User: What is the target, and where does the binder sit?

Target: MPRILIFLLFLISSCSASDNNFSTIQIGDLTFRVEIAETAESRRQGLMNRKSLPSDEGMLFIFEQEQKMSFWMKNTSIPLSIAYISKAGIIREIYKMKPFSEKTVSSRTSVLYALEVNDGFFERHGIKEGDKVQFSP

Starting binder: MGKYKSAKDIMKAFLEYMKKNPELFELTEEDVELIEEALYEFLELVDDWDDEEIDDDDYKVAYYVIKYLMEEQGIPLPVDFEEFKKIAESLQ

In silico complex, binder last:
């Protein structure tokens, strides 16, 4: 088999074996990639010890049931913002998070998702509380 | 009553202190220039933070950001958090 075909098979295998789980989401006219954190381990790790997050990407935290959430920025050098999102996909709350802060940033409502993006991302794209997130299958 | 309104003010005040006292931090003039450039580049990445009062977490944020930025330049910060905070409080 040519090396290109082996490379394509390896990419399919690496998507299942070595790559972080990624998806695409849409908010209004904006479509962008998110890394999925849906296990206890991946949610606990989050973006800790990462040097950067691409300006057009984020991390989507998924929980098993709606609950109030608490996040912090321990060991996280990237300036981030967080959106707390209901089961229906509605952005309930948006907060800024200071690098290395050990204060928890908690939701006031029960939510199913949290979306972390670079600081300023929501403002740059006109994303506000009340906006709907559409998840791609 | 402190003059700091956010962790960003603490970072800037501490940078100025290091610029005026580089020998206390084992810094060359070149080190100071690298640290200053790194801090202001970092500050361009953040929006205004809404702070009503400065607390210990703001001093931790400032300490770890400065420490991180210096270490990225290969320059150790020779004070721990406790000493950093004492210095920063004295600069108000």

Advisor: The target is a DUF192 domain-containing protein from Spirochaetaceae. The 92-residue minibinder covers a site made mostly of loops, where target Pro79, Pro99 and Phe100 offer a nonpolar surface among charged residues. All structures and outcomes here are computed predictions, with no experiments behind them.

User: The first trial makes L45R and V61Q. Binder Leu45 grazes target Pro79 and Asp119, while Val61 rests against target Lys98 and Ser101. The pair would impair predicted recognition. True?

Advisor: True, predicted recognition is impaired. Arg45 only skims Pro79, and Gln61 keeps Lys98 and hydrogen-bonds to the target's Pro99 backbone. Salt bridges to target Lys98 and Glu102 disappear. Glutamine may fit less snugly, but neither mutation is tested alone.

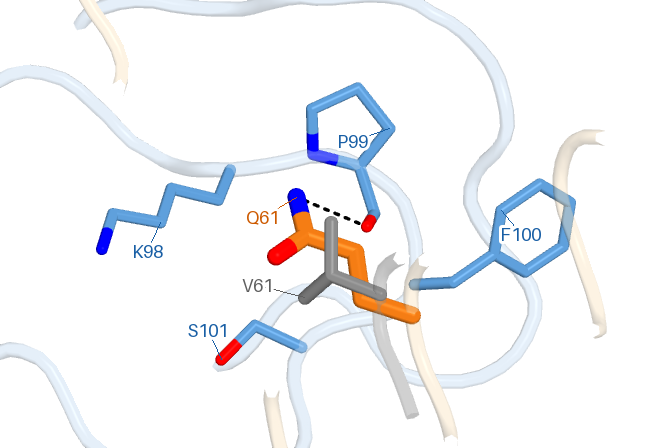
V61Q beside target Lys98, Pro99 and Ser101, with the old side chain gray, the new one orange and target residues blue. These views use one predicted model apiece and draw its polar contacts as dashes; only those that persist from model to model count as bonds in the text.

User: Binder Phe42, in helix 2, lies against target Pro79 and Pro99. Does F42Y make a better predicted binder?

Advisor: No, it's about the same, so Phe42 stays. Tyrosine trades the proline contacts for a hydrogen bond to the target's Ser77 backbone, plausibly an even exchange.

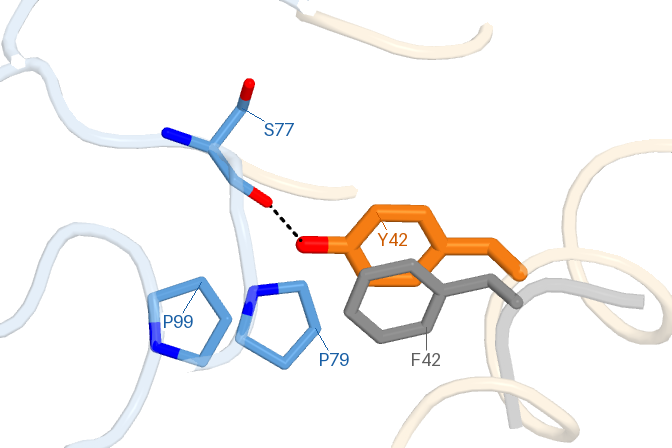
F42Y near target Ser77, Pro79 and Pro99.

User: In binder helix 3, Val65 and Tyr68 touch target Phe100, and Tyr68 also meets target Ser77. With V65H and Y68N, would you expect stronger or weaker binding?

Advisor: Far weaker, by prediction. The binder cannot be placed reliably, so its contacts are unknown. Making both positions more polar probably spoils the cover over Phe100.

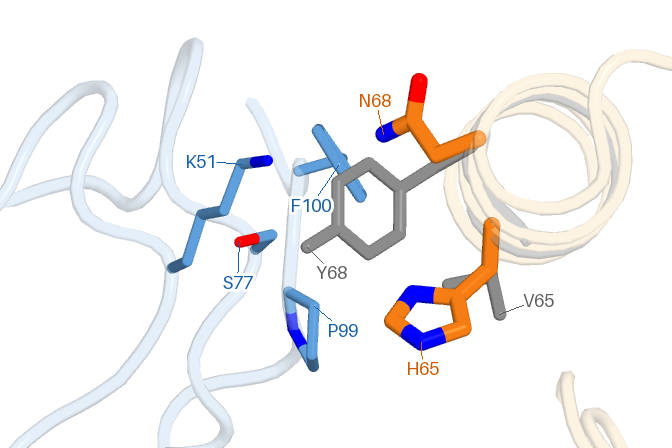
V65H and Y68N laid onto the earlier design's pose, near target Lys51, Ser77, Pro99 and Phe100.

User: F42W enlarges the binder ring facing target Pro79 and Pro99. It would impair modelled recognition. True?

Advisor: Not true; modelled recognition holds steady, and the mutation is not kept. Tryptophan meets both prolines, apparently doing the same job, though binder Val61 loses touch with target Lys98.

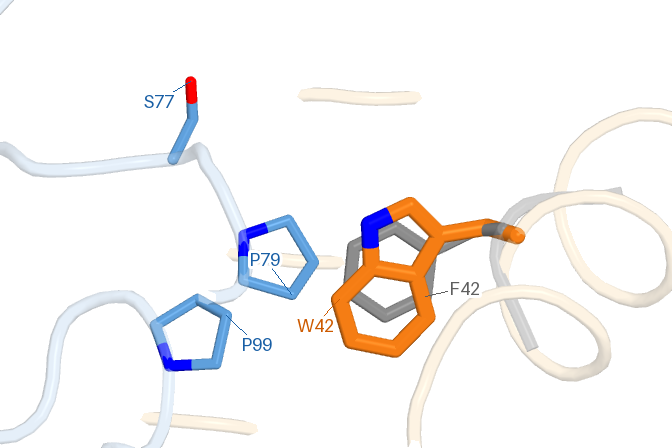
F42W beside target Ser77, Pro79 and Pro99.

User: Binder Val65 contacts target Phe100. Does V65I improve predicted binding?

Advisor: No, it's much the same. Isoleucine also reaches target Pro99, but that seems to add little. The starting sequence remains the best design so far.

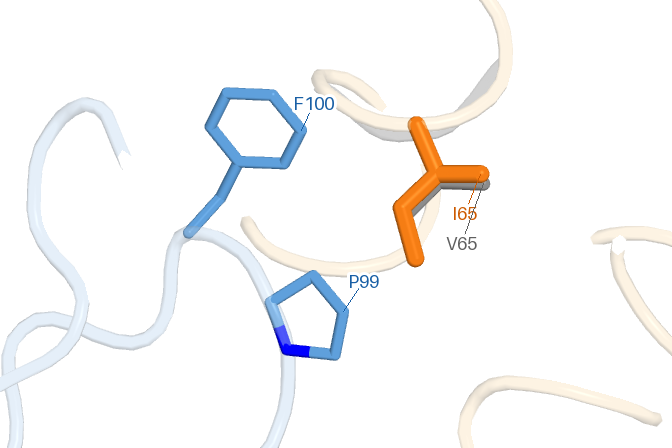
V65I next to target Pro99 and Phe100.

User: Y68I replaces the binder ring against target Ser77 and Phe100. Is predicted binding stronger or weaker?

Advisor: Weaker. Isoleucine keeps Phe100 but loses Ser77, and binder Glu72 loses its salt bridge to target Lys51. A flat ring may span this surface better than a branched chain.

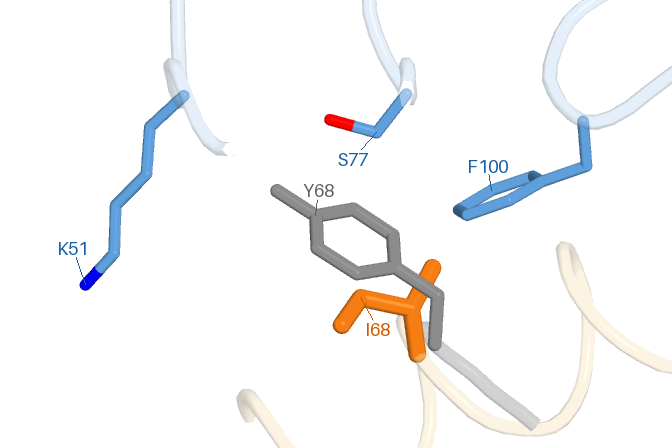
Y68I with target Lys51, Ser77 and Phe100.

User: Binder loop residue Asp47 forms a salt bridge with target Lys96 and a backbone hydrogen bond to target Asp119, close to the negative charges of Asp119 and target Glu123. D47T would impair predicted recognition. True?

Advisor: Not true; predicted recognition improves, making this the best design so far. Thr47 keeps the backbone bond, hydrogen-bonds to Lys96 and Asp119, and nestles against Asp119. Binder Asp48 gains a backbone hydrogen bond to Lys96, while Glu72 loses its bridge to target Lys51. A compact hydroxyl side chain probably fits both partners while relieving charge repulsion.

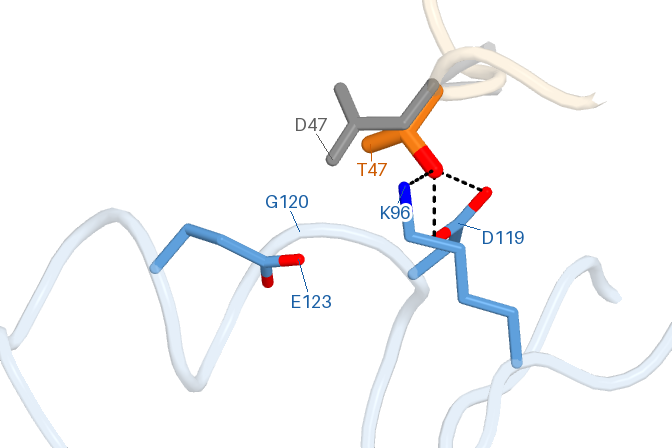
D47T among target Lys96, Asp119, Gly120 and Glu123.

User: With binder Thr47 now linking target Lys96 and Asp119, does T47K make a better predicted binder?

Advisor: No, a worse one. Lys47 finds no stable partner, and binder Asp48 loses its backbone bond. Lysine may be too long, and Lys96 may repel it.

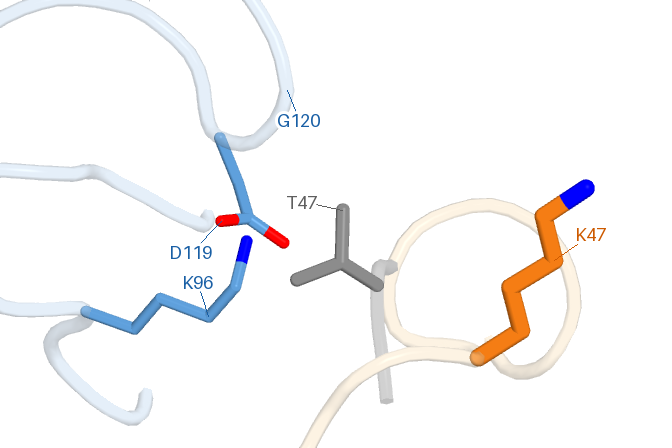
T47K near target Lys96, Asp119 and Gly120.

User: Binder Trp49 leans on target Lys98 and Pro99, and binder Asp58 pairs with that lysine's charge. Would W49Y with D58Q strengthen or weaken modelled binding?

Advisor: Weaken it. Tyr49 keeps both contacts, but Gln58 offers a hydrogen bond in place of the salt bridge. Binder Asp48 and Val61 lose their links to target Lys96 and Lys98, respectively. The smaller ring, the missing charge or both could be responsible.

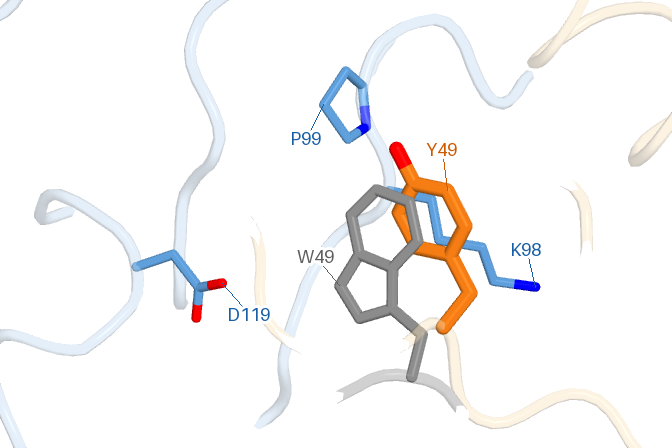
W49Y beside target Lys98, Pro99 and Asp119.

User: Binder Glu52 brushes target Lys98, while Tyr68 meets target Ser77 and Phe100. E52Q with Y68F would impair predicted recognition. True?

Advisor: Not true; predicted recognition stays level, and neither is kept. Gln52 has no lasting contact, and Phe68 retains both partners, suggesting the hydroxyl is dispensable. Binder Asp51 and Glu72 pick up salt bridges to target Lys98 and Lys51, without net benefit.

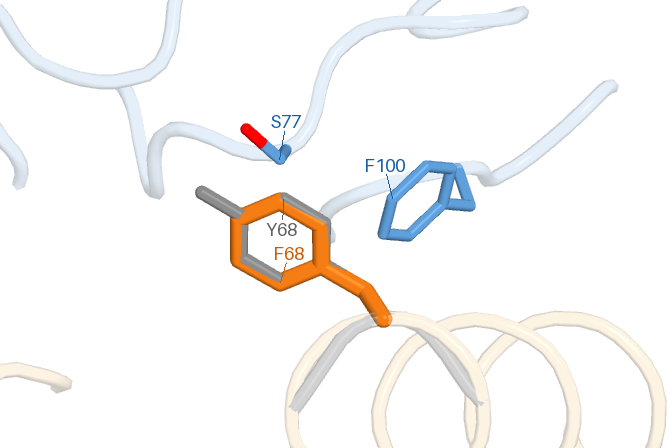
Y68F near target Ser77 and Phe100, with the old binder laid onto the new pose.

User: Does W49I, replacing the binder ring on target Lys98 and Pro99, improve computed binding?

Advisor: No, it worsens it. Ile49 touches target Lys96 instead, and binder Asp48 loses its backbone bond there, although Asp51 gains a bridge to target Lys98. Tryptophan's broad ring probably helps seat this loop.

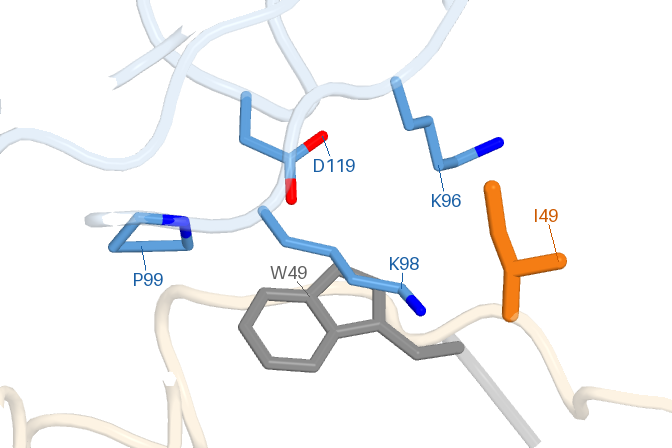
W49I with target Lys96, Lys98, Pro99 and Asp119.

User: Binder Val46 sits on target Pro79, and Tyr68 on target Ser77 and Phe100. With V46T and Y68H, is predicted binding stronger or weaker?

Advisor: Stronger, so both join D47T in the best design so far. Thr46 and His68 keep the same partners. Binder Trp49 adds a hydrogen bond to target Asp119, and Asp51 a salt bridge to target Lys98. The loop may settle more favorably, but neither mutation can be credited alone.

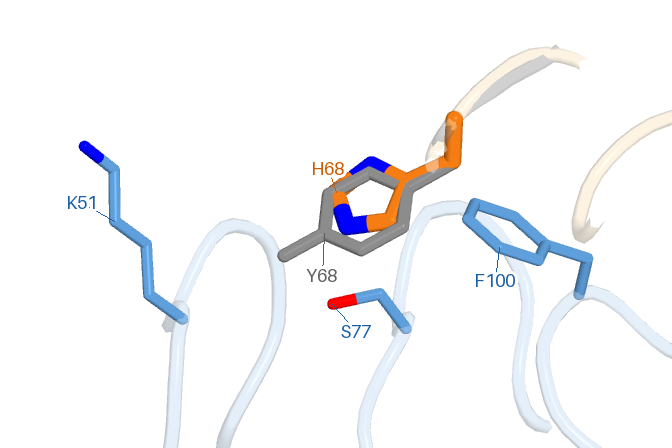
Y68H beside target Lys51, Ser77 and Phe100.

User: Binder Leu45 grazes target Asp119. Binder Asp57 hydrogen-bonds to target Ser101 and the Glu102 backbone, and lies against Ser101 and Lys103. L45H with D57Q would impair predicted recognition. True?

Advisor: True, and the predicted loss is large. His45 still only skims Asp119, while Gln57 keeps Glu102 and Lys103 but loses Ser101. Aspartate's short reach and negative charge may suit this loop, though His45 could share the blame.

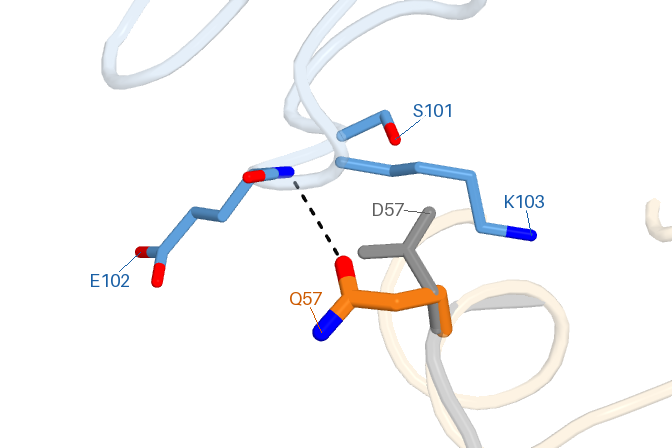
D57Q near target Ser101, Glu102 and Lys103.

User: Binder Asp57 holds that same target loop, and Tyr64 covers target Phe100. Do D57F and Y64D make a better predicted binder?

Advisor: No, a worse one. Phe57 touches target Glu102 and Lys103 without hydrogen bonds, and Asp64 still meets Phe100. Losing those bonds and placing a charge against a nonpolar ring could both hurt.

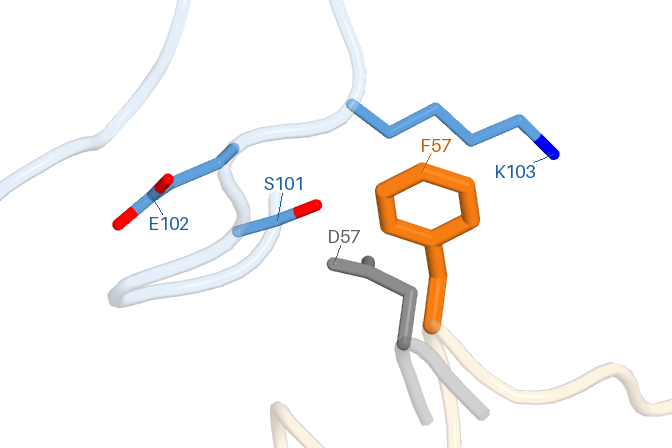
D57F beside target Ser101, Glu102 and Lys103.

User: Binder Thr47 hydrogen-bonds to target Lys96 and Asp119. Would you expect T47N to bind more strongly or weakly?

Advisor: The prediction is far weaker binding. Asn47 touches both and hydrogen-bonds to target Asp119 and Glu123, but no longer to Lys96. Binder Asp48 and Trp49 also lose their hydrogen bonds. Threonine's shape seems to matter as well as its polarity.

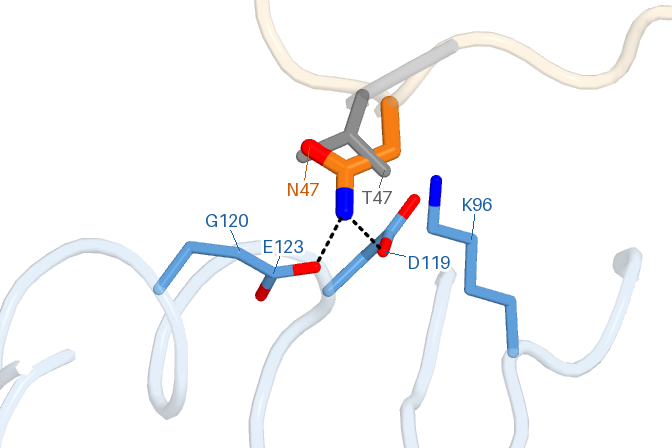
T47N among target Lys96, Asp119, Gly120 and Glu123.

User: Binder Phe42 contacts target Pro79 and Pro99, and Tyr64 contacts target Phe100. F42Y with Y64L would impair predicted recognition. True?

Advisor: Not true; predicted recognition improves, and both are kept. Tyr42 hydrogen-bonds to the target's Ser77 backbone while retaining Pro79, and Leu64 covers Phe100. Binder Trp49 trades target Lys98 for Pro79, and Val61 gains target Pro99. Binder Asp57 loses its packing against target Ser101 and its bond to Glu102. F42Y alone makes little difference in the starting design, so the gain may come from Leu64 or from mutations acting together.

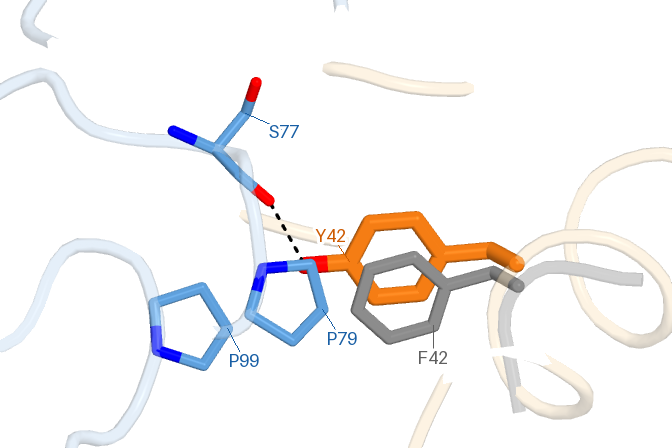
F42Y with target Ser77, Pro79 and Pro99.

User: Which design is best overall?

Advisor: The one carrying F42Y, V46T, D47T, Y64L and Y68H. Its predicted binding is far better than at the start, and its interface is modelled with confidence.

Final binder: MGKYKSAKDIMKAFLEYMKKNPELFELTEEDVELIEEALYEYLELTTDWDDEEIDDDDYKVAYLVIKHLMEEQGIPLPVDFEEFKKIAESLQ

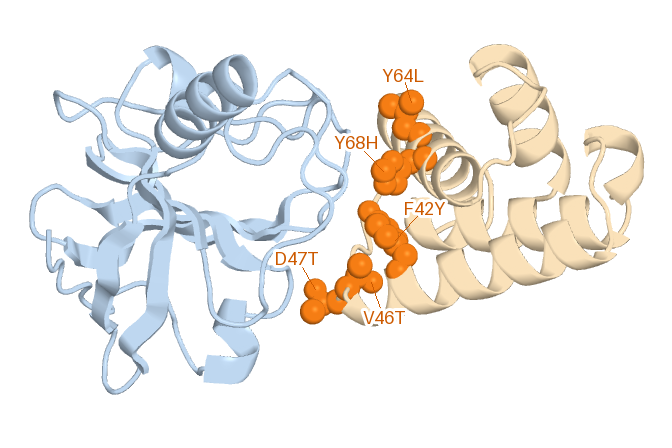
The whole final complex, with the target pale blue, the binder pale orange and side chains that differ from the start as orange spheres.

User: What does this target want from a binder?

Advisor: The predictions favor uncharged cover over target Pro79, Pro99 and Phe100. On the binder, that means an aromatic residue at 42, tryptophan at 49, aliphatic side chains at 61, 64 and 65, and a ring at 68 that also reaches target Ser77. Threonine at 46 maintains the contact with Pro79.

Around that patch, they favor binder Thr47 linking target Lys96 and Asp119, binder Asp57 bonding to target Ser101, and binder aspartates at 51, 55 and 58 facing target Lys98 and Lys103.

They disfavor aspartate, lysine or asparagine at binder position 47, and isoleucine at 49 or 68. Replacing Asp57 or Asp58, putting polar residues at 61 or 65, or placing an acid at 64 also looks unfavorable, though that evidence comes only from paired mutations.